# Fitting a nanobody to an acidic helix and strand

How can a binder grip a surface that offers few large hydrophobic side chains and many carboxylates, which are costly to strip of water? That is the problem at this site on a Pseudomonadota protein containing an Activator of Hsp90 ATPase homologue 1/2-like C-terminal domain, where glutamates and alanines line a helix and a nearby strand.

Target sequence: MSATVPSLTLVRRLRAPPARVFEAWSSAEGLAGWFGPHHTRVEAAEVDARAGGRFRVVLREDNGARHEVGGRYTEVTPGEGLAFTWAWHSAPERESRVTIRLRAVAEGTELTLTHDRFADADTAGRHRRGWTESLERLAALVEGHGA

Starting nanobody (VHH): QVQLQESGGGLVAAGGSLRLSCAASGNIFSRLNMGWYRQAPGKERELVASIGSYGITNYADSVKGRFTISRDNAKNTVYLAMASLKPEDTAVYYCAAIDSRRYAVRDLRPDFYDYWGQGTQVTVSS

Predicted complex (target, then binder):
Amino acid sequence: MSATVPSLTLVRRLRAPPARVFEAWSSAEGLAGWFGPHHTRVEAAEVDARAGGRFRVVLREDNGARHEVGGRYTEVTPGEGLAFTWAWHSAPERESRVTIRLRAVAEGTELTLTHDRFADADTAGRHRRGWTESLERLAALVEGHGA
Amino acid sequence: QVQLQESGGGLVAAGGSLRLSCAASGNIFSRLNMGWYRQAPGKERELVASIGSYGITNYADSVKGRFTISRDNAKNTVYLAMASLKPEDTAVYYCAAIDSRRYAVRDLRPDFYDYWGQGTQVTVSS
Repeated sequence: MSATVPSLTLVRRLRAPPARVFEAWSSAEGLAGWFGPHHTRVEAAEVDARAGGRFRVVLREDNGARHEVGGRYTEVTPGEGLAFTWAWHSAPERESRVTIRLRAVAEGTELTLTHDRFADADTAGRHRRGWTESLERLAALVEGHGA
Repeated sequence: QVQLQESGGGLVAAGGSLRLSCAASGNIFSRLNMGWYRQAPGKERELVASIGSYGITNYADSVKGRFTISRDNAKNTVYLAMASLKPEDTAVYYCAAIDSRRYAVRDLRPDFYDYWGQGTQVTVSS
């Protein structure tokens, strides 16, 4: 057991109910609307948001570079949270863990993202930057106008 | 599971209009991405129009301004209103659906759709 591996935690308050935030994390159409850092777009997403289900996301950078990430859901509690494993296709042996917790607050949802079990601190740092940018896009999606 | 059934096809003169309907069974209609595809003899199926679960529409260039896709979630039905029909629109028209919770792709090819109807023939006479 690695007791002192690098990790990150991000906390955000979103002006949207927990159910809307949960759907943005648990549906392919939702992920396609926000997932990824700046200068990327989701080219494809596959999601089976249930314990034991898998997910896969293909990100395309503005410069044409392609990245693929996937994993398996270990916890799925509608409106409250989810947890899943995380590995890039380019380095499948470097598996890490993401945990999302949603708490209802007066003006919406407090989202806590924990990503741990990184292979090294540089990887954790890159993911912190990527998640920071992605969560800005998530806020825009869930706080924006409905269709 | 979802079953799709098209209706409204037939023979129509050039310049005429038709309205296709696609009724969907099941309780997940409101989250389906729906599409109309067509296939002329000897050609591959091609996208005609699609409508997402949030109502965003897309059209093939060849039908823009002439065809309109819409959906009625209360009736579990998607429609394709076709106007100014041309002989080149002659094809079998298929309704297709994919669960928007399970899949999203920027370039929706026919092999990504989970559910297909049996098709309805549209024939446009010159």

Every structure here is a model, and whether a substitution strengthens, weakens or maintains binding is decided by computation, not measurement. Numbering runs sequentially along each chain and follows no antibody scheme. Each mutant is made from, and compared with, the best design so far, called the incumbent.

## 1. S53A

Problem: What happens when S53A removes a hydroxyl from the nanobody's CDR2?

Solution: The mutant scores about level with the starting design, which remains the incumbent. Neither settles into a reliable position on the target, so there are no contacts to interpret.

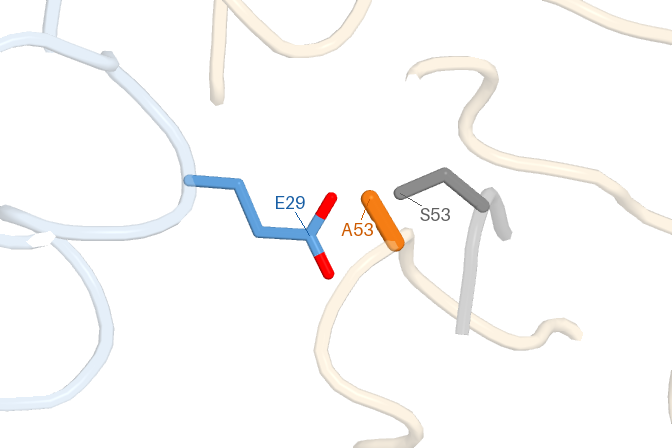
S53A near target E29, with the old side chain gray, the new one orange and target residues blue. In every panel, a dashed line is a polar contact in that particular model; the discussion ignores those that don't recur across predictions.

## 2. Y54K

Problem: Y54K replaces a CDR2 aromatic ring with a flexible, positive side chain. How does it fare?

Solution: It scores above the incumbent and is carried forward. Where there was no dependable pose, the model now shows K54 forming a salt bridge with E29 on the target's helix. Charge complementarity probably helps orient the nanobody.

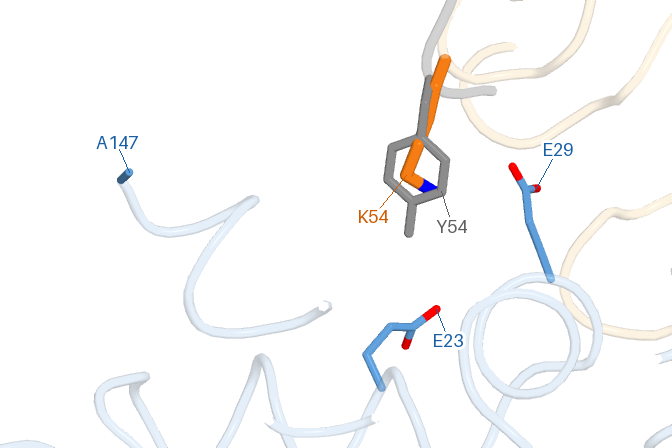
Y54K with target E23, E29 and A147.

## 3. A104F

Problem: What follows when A104F enlarges a CDR3 methyl group into a benzyl group?

Solution: The mutant is predicted to bind more tightly and becomes the incumbent. A104 packs only against target A28. F104 also reaches the target's E29, A32, V42 and E43, keeping the backbone hydrogen bond to A45. The ring appears to fill the space between helix and strand, outweighing a lost hydrogen bond from binder S53 to target E29.

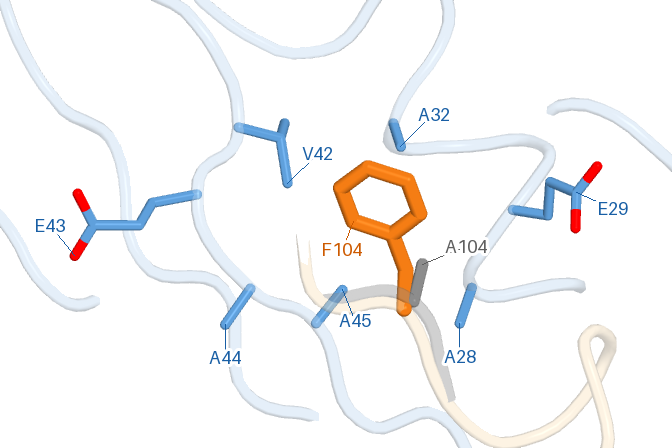
A104F among target A28, E29, A32 and V42 through A45.

## 4. R102I

Problem: How does CDR3 respond to R102I, which trades charge for a branched hydrocarbon?

Solution: The mutant scores far below the incumbent and is dropped. Both residues pair backbone to backbone with target V47, but isoleucine loses arginine's additional hydrogen bond to that backbone and its packing on target D48. This spot seems to suit a long, polar side chain.

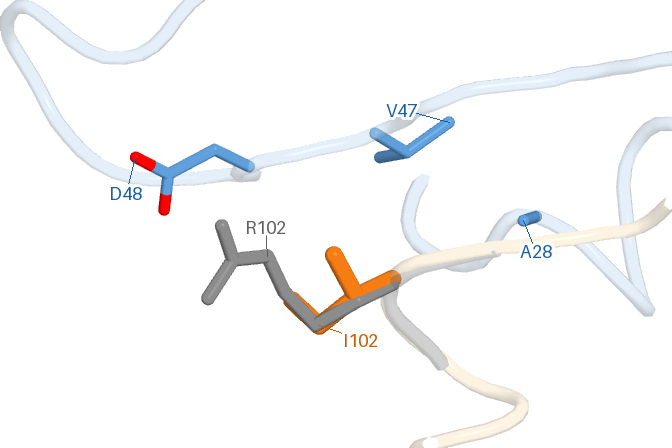
R102I beside target A28, V47 and D48.

## 5. N33R

Problem: N33R puts a longer, positive residue in CDR1. What is the effect?

Solution: Predicted binding is essentially unchanged, so N33 stays. Its hydrogen bond to target E29 disappears in the mutant, and R33 finds no lasting partner. Binder S53 bonds to E29 instead, perhaps compensating. A positive charge near an acid does not guarantee a salt bridge.

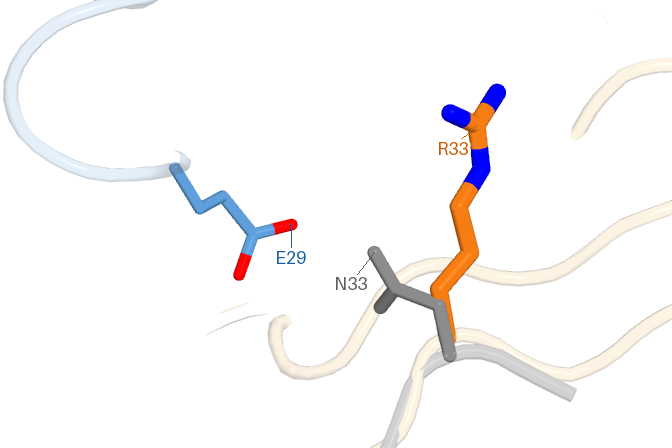
N33R near target E29.

## 6. R106Y

Problem: What does R106Y, an aromatic substitution in CDR3, do?

Solution: It is predicted to bind much more weakly and is discarded. R106 packs against target R41 and E43, hydrogen-bonds to the V42 backbone and pairs its own backbone with E43. With tyrosine, no credible pose emerges. Arginine's reach and hydrogen bonding seem to outweigh any repulsion from the target's nearby R41.

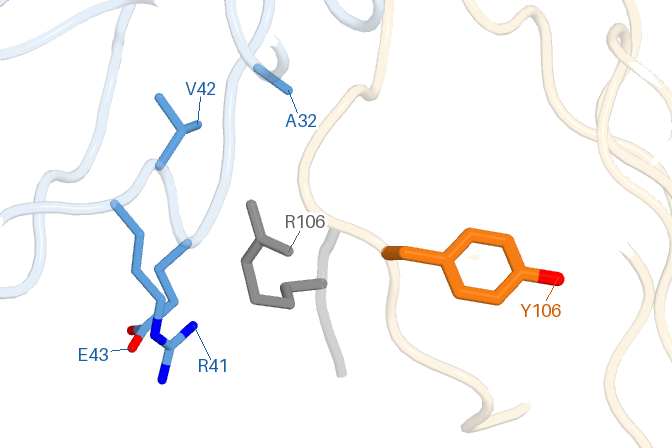
R106Y in superimposed designs, with target A32, R41, V42 and E43.

## 7. R101I

Problem: How does isoleucine fare in place of another CDR3 arginine, in R101I?

Solution: The mutant falls far below the incumbent, and R101 stays. The arginine forms a salt bridge with target E23, rests against S27 and makes a backbone hydrogen bond with A28. I101 sits elsewhere, against target E46 and backbone-bonded to V47. The salt bridge probably helps hold the loop in register.

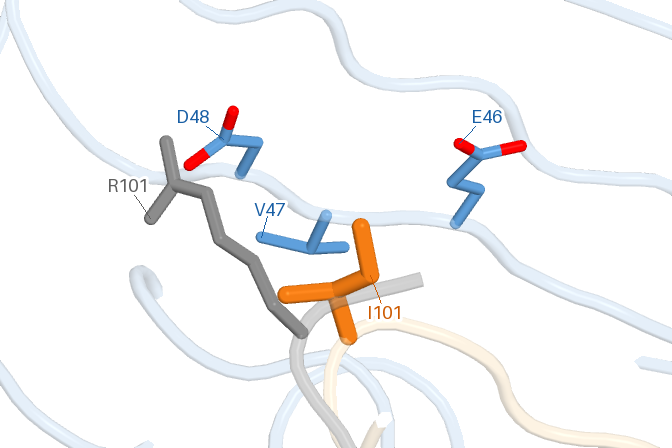
R101I in superimposed designs, with target E46, V47 and D48.

## 8. V105T

Problem: V105T swaps a methyl for a hydroxyl in CDR3. What is the result?

Solution: Predicted binding is much weaker, so the substitution is rejected. V105 only grazes target E43 and A44, whereas T105 packs and backbone-bonds with E43 in a shifted pose. Binder S100 loses target E29, and binder R101 leaves target E23 for V47 and D48. The local gain apparently comes at the expense of the helix contacts.

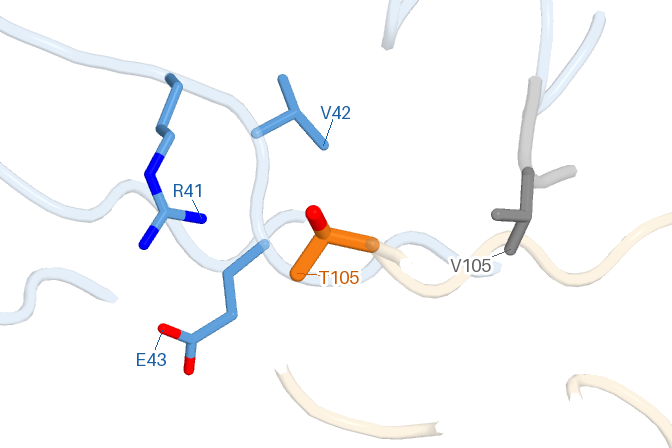
V105T in superimposed designs, with target R41, V42 and E43.

## 9. F104V

Problem: What happens when F104V substitutes a compact hydrophobic residue for the CDR3 ring?

Solution: The mutant scores far below the incumbent and is set aside. The ring's packing across the target's helix and strand gives way to no reliable pose at all. Since the smaller alanine supports a pose, valine's branching near the backbone may add to the cost of losing the ring.

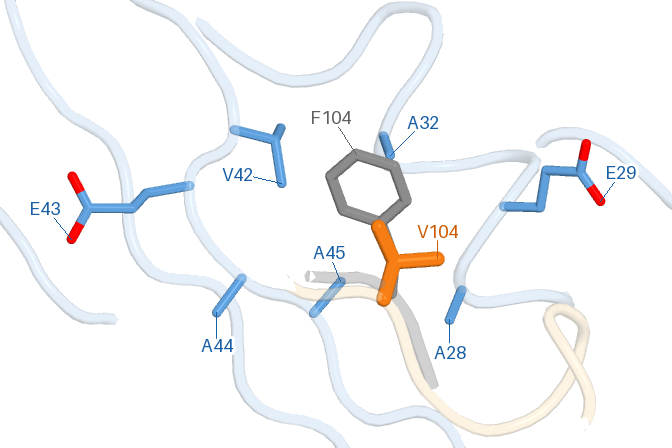
F104V among target A28, E29, A32 and V42 through A45.

## 10. V105I

Problem: How does CDR3 take V105I, which adds a single carbon?

Solution: The mutant is predicted to bind far more weakly, and valine stays. The model can no longer place the nanobody with confidence. V105's light touch on target E43 and A44 does not explain such sensitivity. Given the threonine result, both its size and its nonpolar character may matter to the loop's shape.

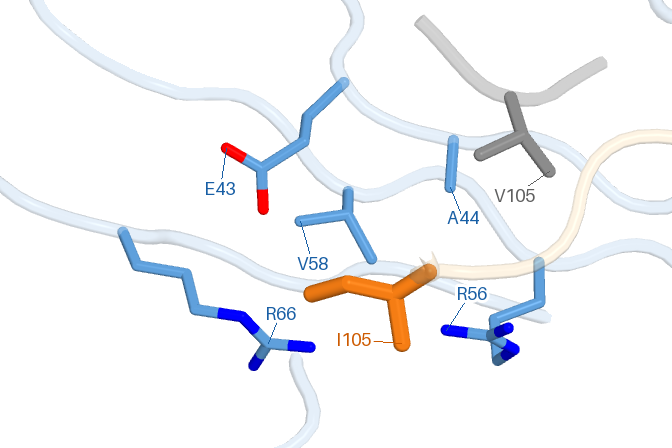
V105I in superimposed designs, with target E43, A44, R56, V58 and R66.

## 11. R102Y

Problem: R102Y offers CDR3 a ring and a hydroxyl. How does it compare?

Solution: It scores far below the incumbent and is not kept. Arginine's contacts with target V47 and D48 give way to an uncertain pose. Tyrosine can donate a hydrogen bond, but its rigid ring presumably cannot follow arginine's flexible path.

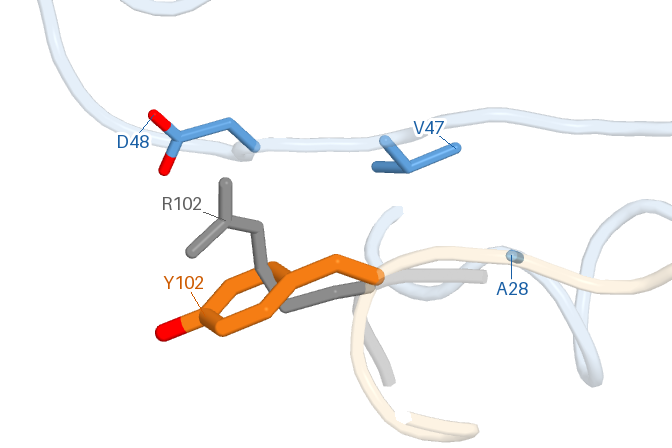
R102Y beside target A28, V47 and D48.

## 12. Y103R

Problem: What comes of Y103R, which exchanges a CDR3 ring for a positive charge?

Solution: The mutant is predicted to bind more tightly and takes over as incumbent. Y103 packs against target E46, while R103 only brushes A28, A45 and E46. Binder R102 also loses its packing on target D48 and its extra hydrogen bond to V47. These changes do not explain the gain, though general attraction to the acidic surface might.

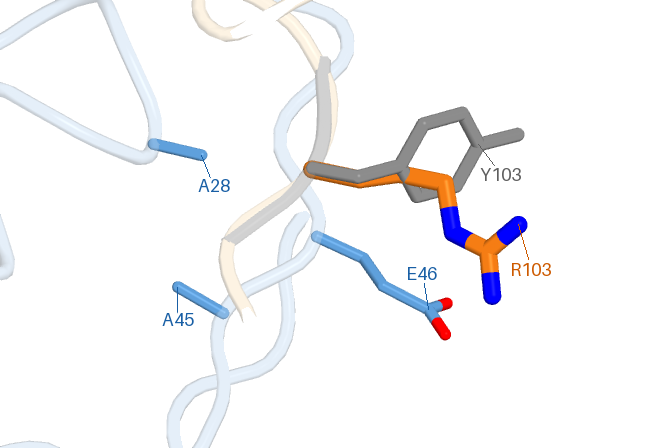
Y103R with target A28, A45 and E46.

## 13. I56R

Problem: What does I56R achieve by adding positive charge to CDR2?

Solution: The mutant scores about the same, and the incumbent stands. Neither I56 nor R56 keeps steady contact with the target, so the charge is probably too remote to matter.

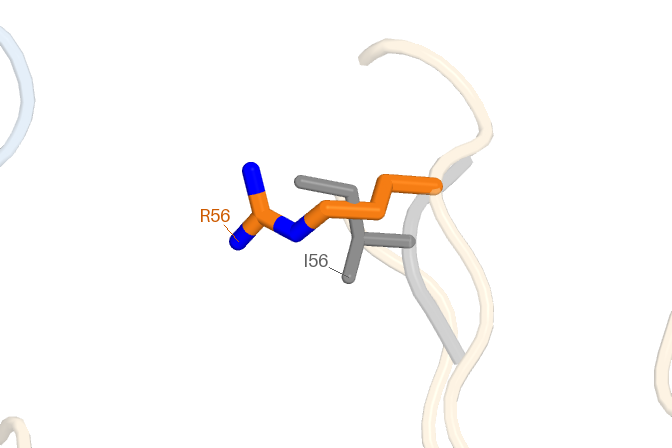
I56R, with no target residue close enough to be drawn.

## 14. F104L

Problem: F104L places a sizeable aliphatic side chain in CDR3. What follows?

Solution: The mutant lands far below the incumbent and is dropped. L104 keeps the packing on target A28 and A32 and the backbone bond to A45, but loses E29, V42 and E43. Other contacts rearrange, including a gained salt bridge from binder K54 to target E29, without rescuing it. Hydrophobicity seems insufficient without the ring's breadth.

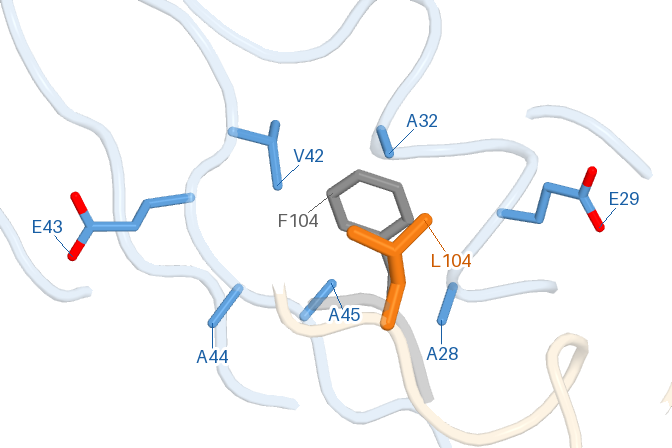
F104L among target A28, E29, A32 and V42 through A45.

## 15. R102E

Problem: What happens when R102E reverses a CDR3 charge?

Solution: Predicted binding weakens, so R102 stays. In this incumbent it forms a salt bridge with target D48, which glutamate cannot make, though the backbone bond to V47 survives. The drop is milder than for isoleucine or tyrosine, tested on an earlier incumbent, suggesting that flexibility and polarity count alongside charge.

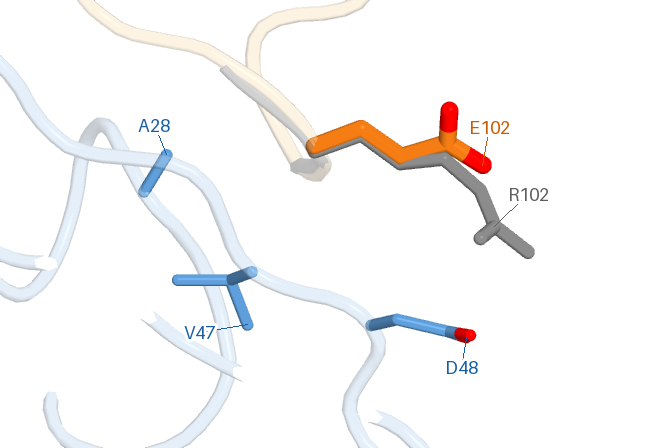
R102E beside target A28, V47 and D48.

## 16. I98S

Problem: How does I98S, placing a small polar residue early in CDR3, turn out?

Solution: It scores below the incumbent and is rejected. Neither residue touches the target consistently, yet target E29 loses its hydrogen bond with binder N33 and its packing with F104, gaining a hydrogen bond with S100. I98 may support the loop from within the nanobody.

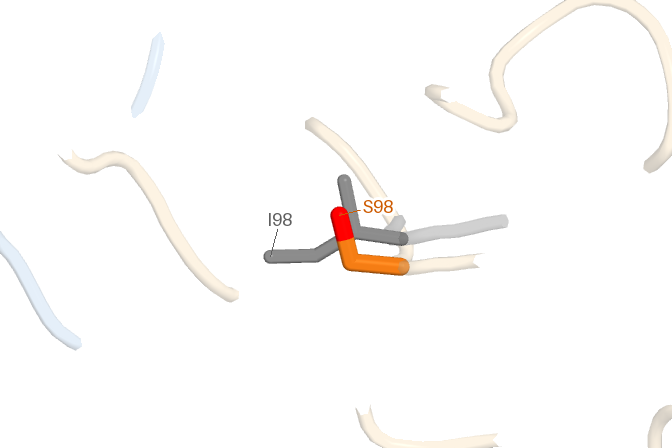
I98S, with no target residue near enough to be drawn.

## 17. R106N

Problem: R106N shortens a CDR3 side chain to a neutral amide. What is the outcome?

Solution: The mutant is predicted to bind more weakly and is not carried forward. N106 retains the backbone pairing with target E43, but loses the packing on R41 and E43 and the hydrogen bond to V42. As with tyrosine, removing the like-charge pairing brings no net benefit, probably because arginine's other contacts go too.

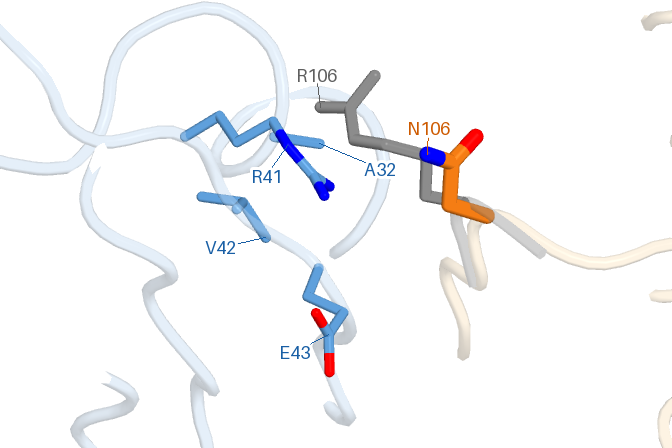
R106N with target A32, R41, V42 and E43.

## 18. F104Q

Problem: How does the design respond to F104Q, a polar replacement for the CDR3 ring?

Solution: It scores far below the incumbent, which keeps F104. Glutamine still packs on the target's helix at A28, E29 and A32 and backbone-bonds to A45, but misses V42 and E43 on the strand. Binder N33 loses target E29, and gains by K54, R102 and R103 do not compensate. Spanning helix and strand appears to be what distinguishes phenylalanine.

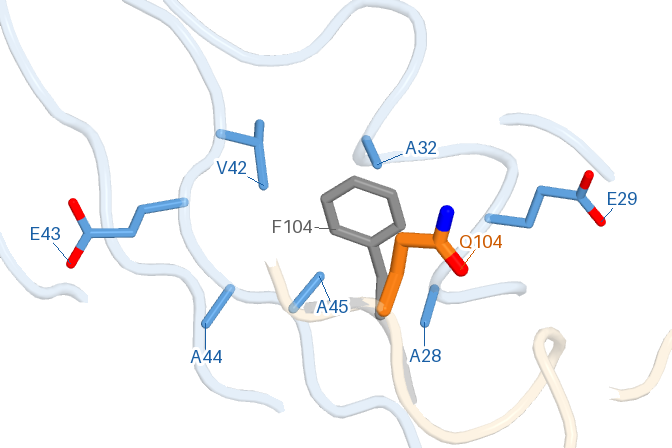
F104Q among target A28, E29, A32 and V42 through A45.

## What this target wants

The best design carries Y54K, A104F and Y103R. It scores far above the start, and its interface is predicted with moderate confidence.

Final sequence: QVQLQESGGGLVAAGGSLRLSCAASGNIFSRLNMGWYRQAPGKERELVASIGSKGITNYADSVKGRFTISRDNAKNTVYLAMASLKPEDTAVYYCAAIDSRRRFVRDLRPDFYDYWGQGTQVTVSS

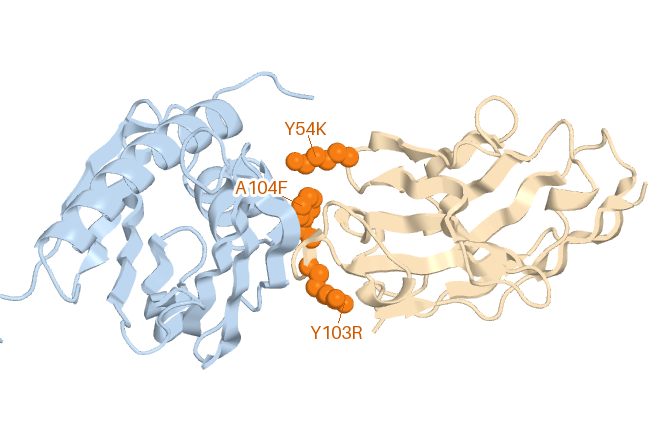
The whole final complex, with the target pale blue, the binder pale orange and side chains that differ from the start as orange spheres.

The predictions favor an interface carried by CDR3, whose backbone hydrogen-bonds to the target's helix at A28 and E29 and to its strand at E43, A45 and V47. At binder position 104, they favor a broad aromatic ring spanning those elements. Around it they favor long, positive side chains: R101 for target E23, R102 for target D48, and R106 along target R41 to E43.

Binder S100 and N33 contact target E29, although N33 appears replaceable. Positive residues at binder positions 54 and 103 are also favored, though neither holds a steady salt bridge in the final model.

The predictions argue against smaller or polar replacements for F104, exchanging the arginines at 101, 102 or 106, and disturbing V105 or I98, which matter despite little direct contact. Extra positive charge that finds no partner, as at binder positions 33 and 56, brings no predicted benefit.